User: The target is the ribonuclease VapC: MIAVDTSALMAIVLDEPEASACMAALETEDDLLISAGTVAELLIVAARRGVAEEVSALVDGLGFEIAPLTEGTARRIAEAYAQWGKGIHAAALNFGNCFAYELAKDRDCRLLYVGEDFSKTDIESAL

The starting nanobody is: EVQLVESGGGLVQPGRSLTLSCAASGFTFSSANSGWYRQAPGKQRELVAAIVGGISGAADSVKGRFTISRDNAKNSIYLQMNSLRPEDTALYYCAAIDIRDGRIQRYWGQGTQVTVSS

Modelled complex:
Amino acid sequence: MIAVDTSALMAIVLDEPEASACMAALETEDDLLISAGTVAELLIVAARRGVAEEVSALVDGLGFEIAPLTEGTARRIAEAYAQWGKGIHAAALNFGNCFAYELAKDRDCRLLYVGEDFSKTDIESAL
Amino acid sequence: EVQLVESGGGLVQPGRSLTLSCAASGFTFSSANSGWYRQAPGKQRELVAAIVGGISGAADSVKGRFTISRDNAKNSIYLQMNSLRPEDTALYYCAAIDIRDGRIQRYWGQGTQVTVSS
């Protein structure tokens, strides 16, 4: 099982260099997890790029377990920012990163992401 | 030059099925994003179903009734439409979604009319 960040799905949609590796990682896992917060971020980013409908179809087609945002999730997200957040730690996680980080930590699984946003945290990459 | 040619539209009774086809030239579906869209009179064009990153998905309004598929040997995509309803009446467009330099360019066919009426 793996958790998925916005960056991986946008890489697939926009056919970035990492797209094939991201698809391979998704295909090898039986259980795909995504935070409801990450879905919200993803759809906002996709709308700004003019591909919101296509991204929504991708999420539906992949068959994610969408993890809800609860009071407990919210507190753990705030704790993640306090530990790794921009202006606090060299990892410099932003608000959106923390949804994906919290899910991967809560489920004790790897995170599928593209770029360097999580590289200085304790999260294991699924790539 | 990208060219997309839809076929298979027509007049059908509610509850029946249709298969739409789209053949491409100047574009290869096997390595690209693609989809079916529709536009009813007086409405905006909307996505019906798409293949993105090799994954097929459908809009909520047609989920469970419409299925997109791809035949790489024929460089074609299809839309299987089951349990058709009068509200599915629209001009259906095939689209190729080309991404270059982070820019998204959609190419459209001319469309094929589907009319669902008793």

How does it sit, numbering each chain sequentially?

Advisor: All structures and binding outcomes here are computer predictions, not measurements. The nanobody lies against a mostly helical surface. In CDR2, Val52 and Ile55 cover a hydrophobic patch including target Val13, Met23, Leu58 and Leu62. In CDR1, Asn33 hydrogen-bonds to the target's Val13 backbone. CDR3 rests against target Leu14, Arg49 and Val51, and its Arg106 forms a salt bridge with target Glu54. Framework residues Tyr37, Leu47 and Lys63 engage target Glu54, Glu53 and Asp60, respectively.

User: Suppose the first trial swaps in Ile55Met/Gly102Tyr. Is that an upgrade for binding?

Advisor: No, a predicted downgrade. Ile55 normally nestles among target Met23, Leu58, Gly61 and Leu62, while Gly102 grazes target Arg49. The variant has no reliable placement, so neither mutation can be singled out.

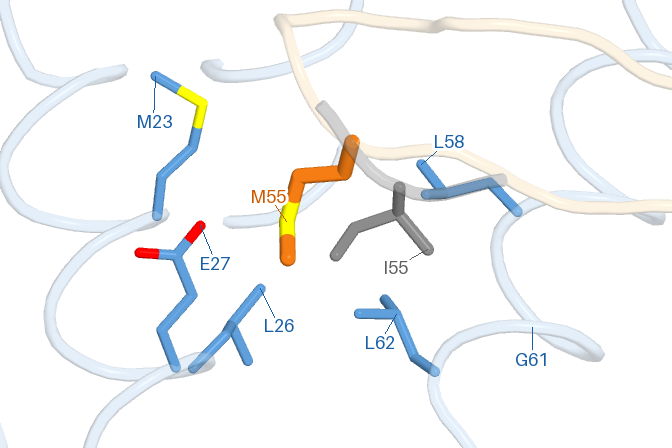
Ile55Met near target Met23, Leu58 and Leu62, with the old side chain gray, the new one orange and target residues blue. The close-ups each come from a single predicted structure, whose polar contacts are dashed; the discussion ignores those that don't recur across predictions.

User: With Ile55Val/Ile97Val, would the binder hold on more firmly?

Advisor: No, less firmly, by prediction. Val55 keeps the same neighbors, but Val97 only brushes target Glu54. At target Glu53, binder Tyr37 gains a hydrogen bond and Leu47 loses one. Shortening both side chains may loosen the packing.

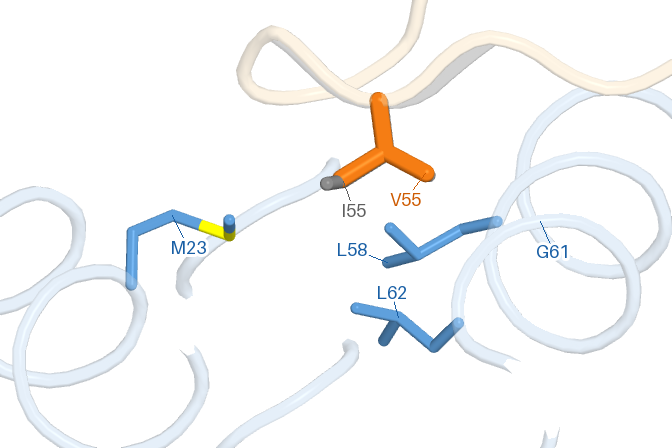
Ile55Val beside target Met23, Leu58, Gly61 and Leu62.

User: I need a binder at least as good as the working design. Does Ile55Thr/Ser56Tyr clear that bar?

Advisor: No, it is predicted to fall far short. Threonine brings a hydroxyl to the hydrophobic patch, and tyrosine adds bulk where Ser56 skims target Gly61. Either could hurt, but the new contacts are too uncertain to tell.

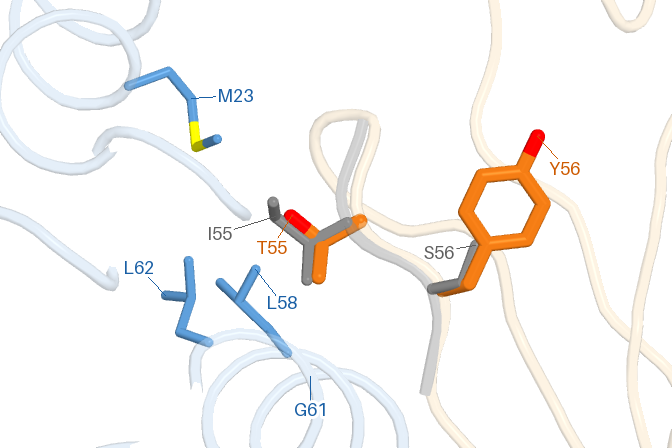
Ile55Thr/Ser56Tyr with target Met23, Leu58, Gly61 and Leu62.

User: Classify the effect of Asn33Phe/Ile55Tyr on binding: increased, decreased or unchanged?

Advisor: Decreased, sharply, in the prediction. Phenylalanine's side chain cannot hydrogen-bond to target Val13, and tyrosine may crowd the space Ile55 fills. That is chemical inference, since no dependable pose emerges.

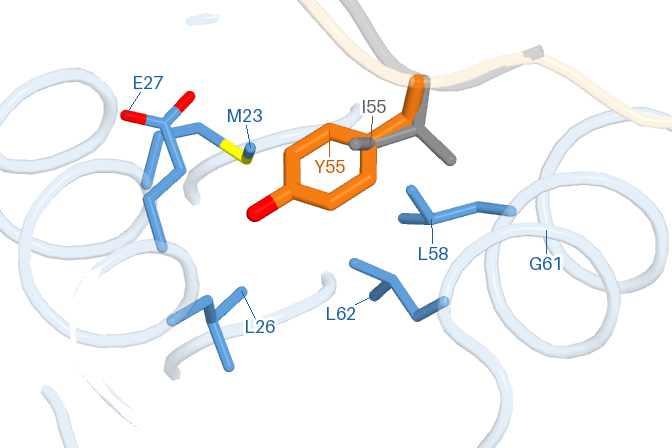
Ile55Tyr, laid onto the earlier design's pose, near target Met23, Leu58 and Leu62.

User: Would swapping in Ile55Met/Ile104Phe be an upgrade?

Advisor: No, a large predicted downgrade. It alters both the CDR2 contact around target Leu58 and Ile104's contact with target Arg49 and Val51. Both replacements are hydrophobic, so shape may matter, though how this variant sits is unresolved.

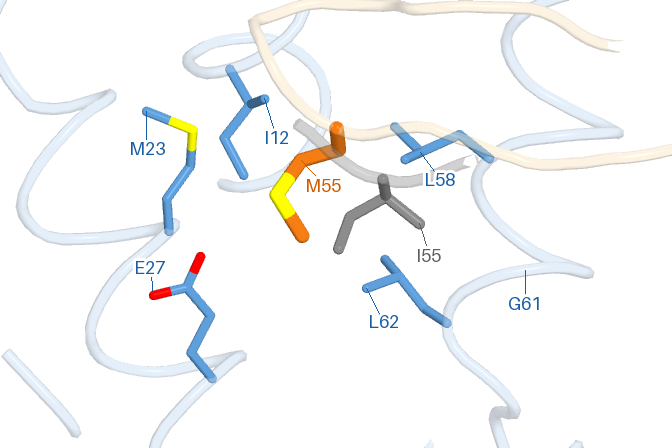
Ile55Met among target Ile12, Met23, Leu58 and Leu62.

User: Would Ala32Tyr/Ile55Leu give a firmer hold?

Advisor: No, the expected hold is about as firm as before. Binder position 32 makes no lasting contact either way. Leu55 keeps target Met23, Leu58 and Leu62 and trades Gly61 for Ile12, suggesting that leucine also suits this patch. The starting sequence remains the working design.

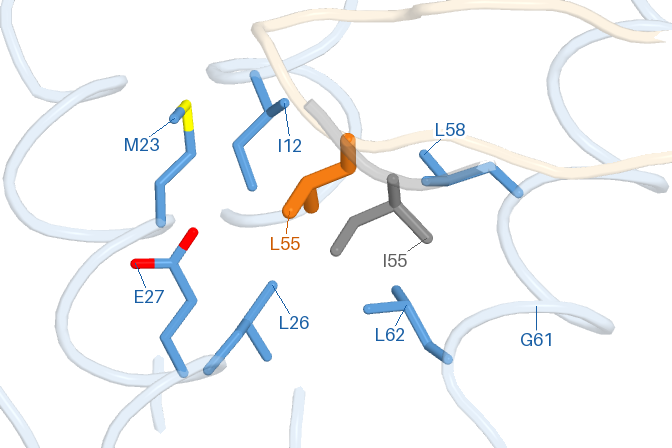
Ile55Leu among target Ile12, Met23, Leu58 and Leu62.

User: Does Gly53Glu/Ser56Thr at least match the working design?

Advisor: No, its predicted binding falls far short. Gly53 lies just within reach of target Ile12 and Met23, where a charged side chain may fit poorly. Without a trustworthy pose, Thr56 could also be responsible.

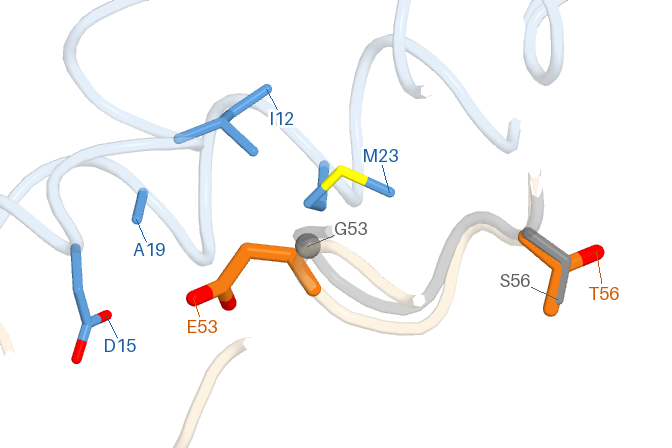
Gly53Glu/Ser56Thr with target Ile12, Asp15, Ala19 and Met23.

User: How would you classify binding after Gly54Arg/Gly102Asp?

Advisor: Greatly increased, as modelled. Gly54 has no stable partner, whereas Arg54 lies against target Glu27 and forms a salt bridge with it. Asp102, like the glycine, only grazes target Arg49. Packing also shifts, bringing binder Ala50 against target Glu54 and Leu58. The bridge is a plausible explanation, though this trial doesn't isolate it. Both mutations enter the working design.

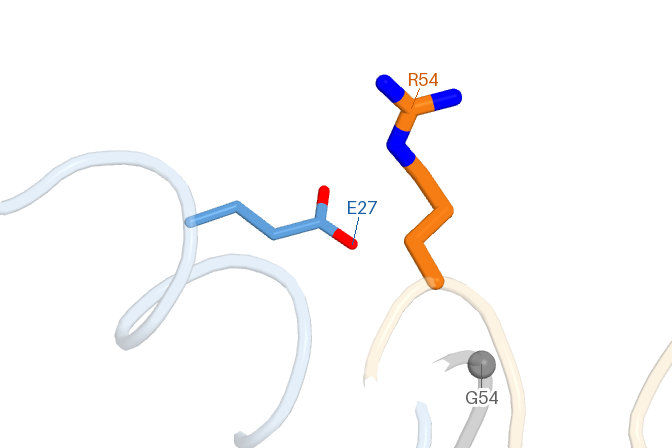
Gly54Arg beside target Glu27.

User: Suppose Arg54Gln/Ser56Gly goes in next. An upgrade?

Advisor: No, a steep predicted downgrade. Neutral Gln54 loses the salt bridge and scarcely reaches target Glu27, while Gly56 stays marginal, like the serine. Binder Leu47 also loses its hydrogen bond to target Glu53. This fits a role for positive charge at binder position 54, although Gly56 may contribute by loosening the loop.

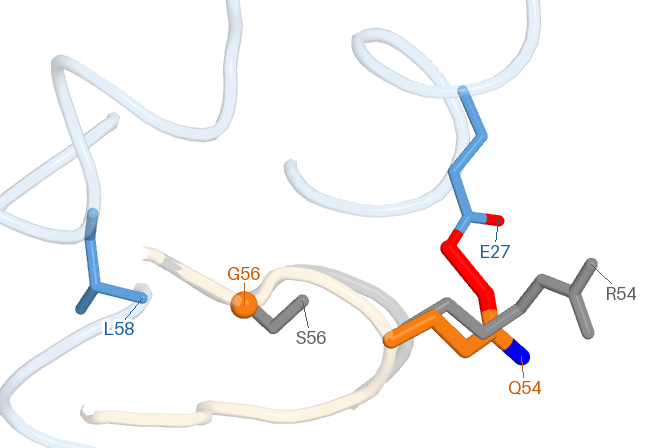
Arg54Gln/Ser56Gly with target Glu27 and Leu58.

User: Would the binder grip more firmly with Asn33Gly/Arg106Lys?

Advisor: No, much less firmly, the prediction says. Gly33 gives up the hydrogen bond to target Val13. Lys106 keeps the salt bridge with target Glu54 but loses arginine's bond to target Gly50. Both lost bonds involve the target's backbone, so preserving charge alone seems insufficient.

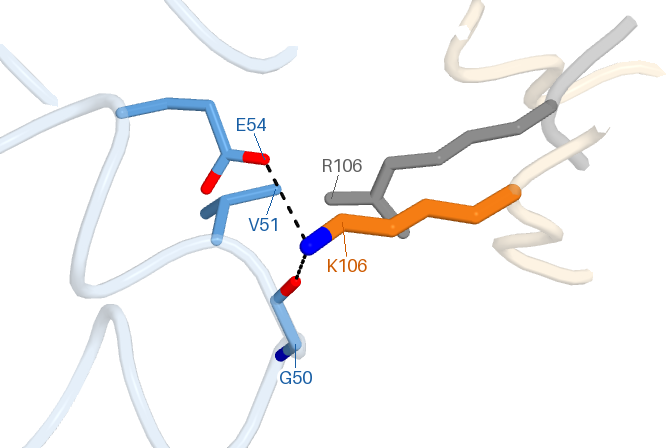
Arg106Lys near target Gly50, Val51 and Glu54.

User: Does Asn33Thr/Ile97Leu clear the bar set by the working design?

Advisor: Yes, and it is predicted to surpass it by far. Thr33 keeps the bond to target Val13 and adds packing against target Glu54. Leu97 trades isoleucine's closer contact with that glutamate for light touches on target Val13, Val51 and Glu54, and binder Ile104 regains target Val51. The pair may share this space better, and both are carried forward.

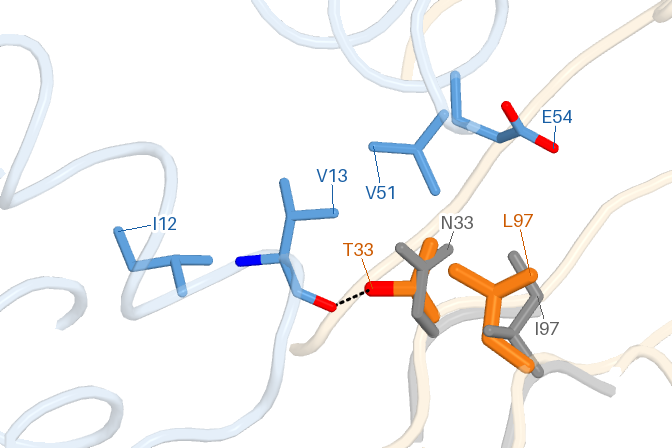
Asn33Thr/Ile97Leu with target Ile12, Val13, Val51 and Glu54.

User: Is binding increased, decreased or unchanged by Ser31Arg/Asp102Gly?

Advisor: Essentially unchanged, as computed. Arg31 turns a faint contact with target Asp15 into a salt bridge. Gly102 keeps a backbone hydrogen bond to target Arg49 but loses the salt bridge that Asp102 now makes there. Gain and loss may cancel, or both may matter little. The working design stays.

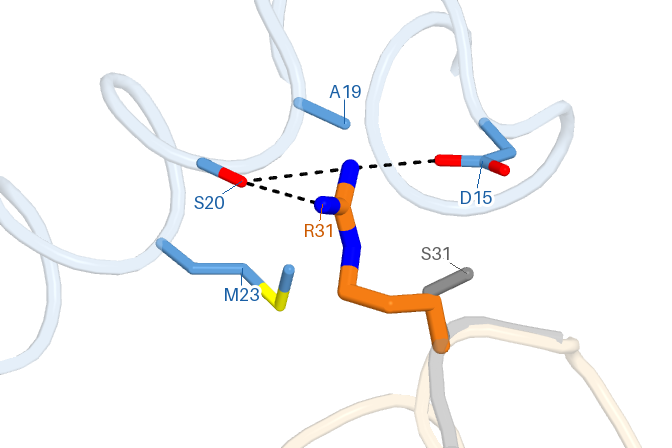
Ser31Arg near target Asp15, Ala19, Ser20 and Met23.

User: If someone swaps in Thr33Asp/Val52Leu, is that an upgrade?

Advisor: No, a major downgrade is predicted. Asp33 loses the bond to target Val13 and puts negative charge near target Glu54. Leu52 keeps target Leu58 but shifts from Ile12 to Val13 and Glu54. The framework also loses a hydrogen bond to target Glu53 and its salt bridge with target Asp60. Repulsion or extra bulk may outweigh the contacts gained elsewhere.

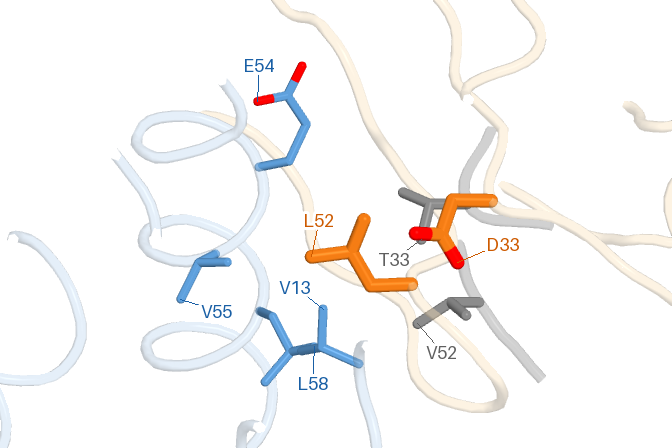
Thr33Asp/Val52Leu near target Val13, Glu54 and Leu58, with the old binder laid onto the new pose.

User: Would Ala50His/Ile55Met hold the target more firmly?

Advisor: No, far less firmly in the prediction. Ala50 fits against target Glu54 and Leu58, where histidine may lack room, and Ile55 contacts target Ile12, Leu58 and Leu62. Like the other Met55 variants, this one cannot be placed reliably, but each carries a second mutation.

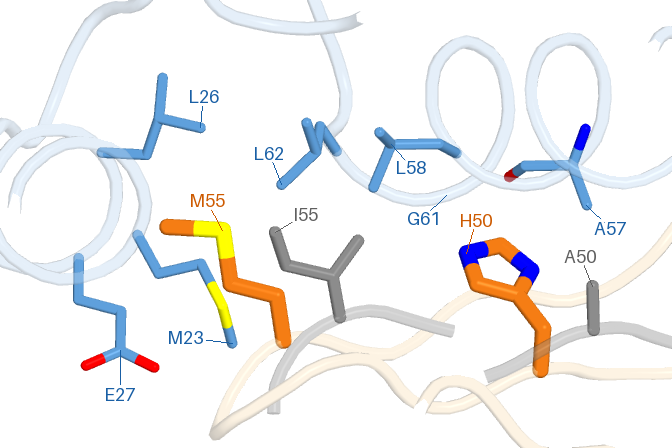
Ala50His/Ile55Met with target Met23, Ala57, Leu58 and Leu62.

User: Is Ile104Tyr/Arg106His at least as good as the working design?

Advisor: No, it is expected to fall short. Tyr104 gains a hydrogen bond to target Arg49 but leaves Val51. His106 hydrogen-bonds to target Glu54, giving up the salt bridge and the bond to target Gly50. Shorter and mostly neutral, histidine probably cannot do both of arginine's jobs.

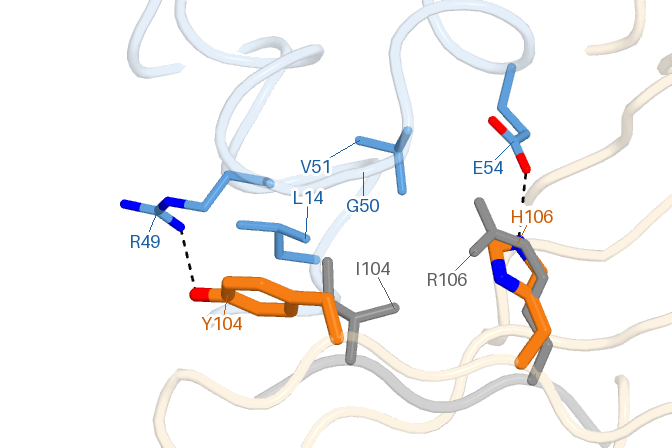
Ile104Tyr/Arg106His with target Leu14, Arg49, Gly50, Val51 and Glu54.

User: Classify the effect of Ser31Ala/Leu97Tyr.

Advisor: Predicted binding is greatly decreased. Ala31 skims target Asp15, as serine does. Tyr97 presses against target Glu54 and hydrogen-bonds to it, while binder Ala50 loses target Leu58. The ring may crowd the interface, but these contacts don't clearly explain so large a drop.

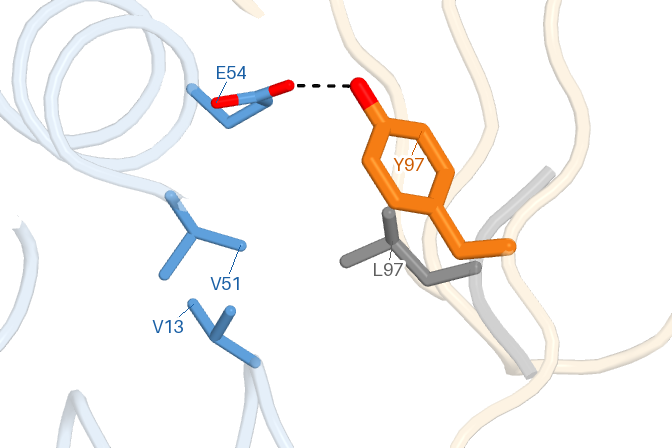
Leu97Tyr near target Val13, Val51 and Glu54.

User: Which design comes out best overall?

Advisor: The one carrying Asn33Thr/Gly54Arg/Ile97Leu/Gly102Asp. Its interface is confidently modelled, and it is predicted to bind far better than the start: EVQLVESGGGLVQPGRSLTLSCAASGFTFSSATSGWYRQAPGKQRELVAAIVGRISGAADSVKGRFTISRDNAKNSIYLQMNSLRPEDTALYYCAALDIRDDRIQRYWGQGTQVTVSS

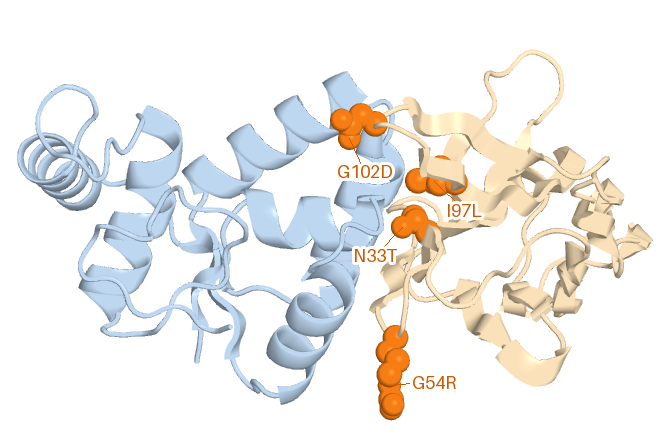
The final complex, with the target pale blue, the binder pale orange and side chains that differ from the start as orange spheres.

User: What does this target want from a binder?

Advisor: The predictions favor compact hydrophobic packing bordered by complementary charges, though paired mutations leave individual roles inferred. On the binder, that means small Ala50, Val52, and isoleucine or leucine at 55 against the patch around target Leu58. Thr33 supplies a neutral hydrogen-bonding group for the target's Val13 backbone and does best alongside Leu97. Binder Ile99 and Ile104 cover target Leu14.

For charge, they favor binder Arg54 facing target Glu27, and binder Arg106 reaching both target Glu54 and Gly50, supported by framework Tyr37, Leu47 and Lys63. Binder Asp102 pairs with target Arg49 but appears replaceable when Arg31 is present.

They disfavor variants that add bulk at binder positions 50 or 53, put tyrosine at 97, stray from isoleucine or leucine at 55, lose the hydrogen bond at 33, or replace Arg54 or Arg106.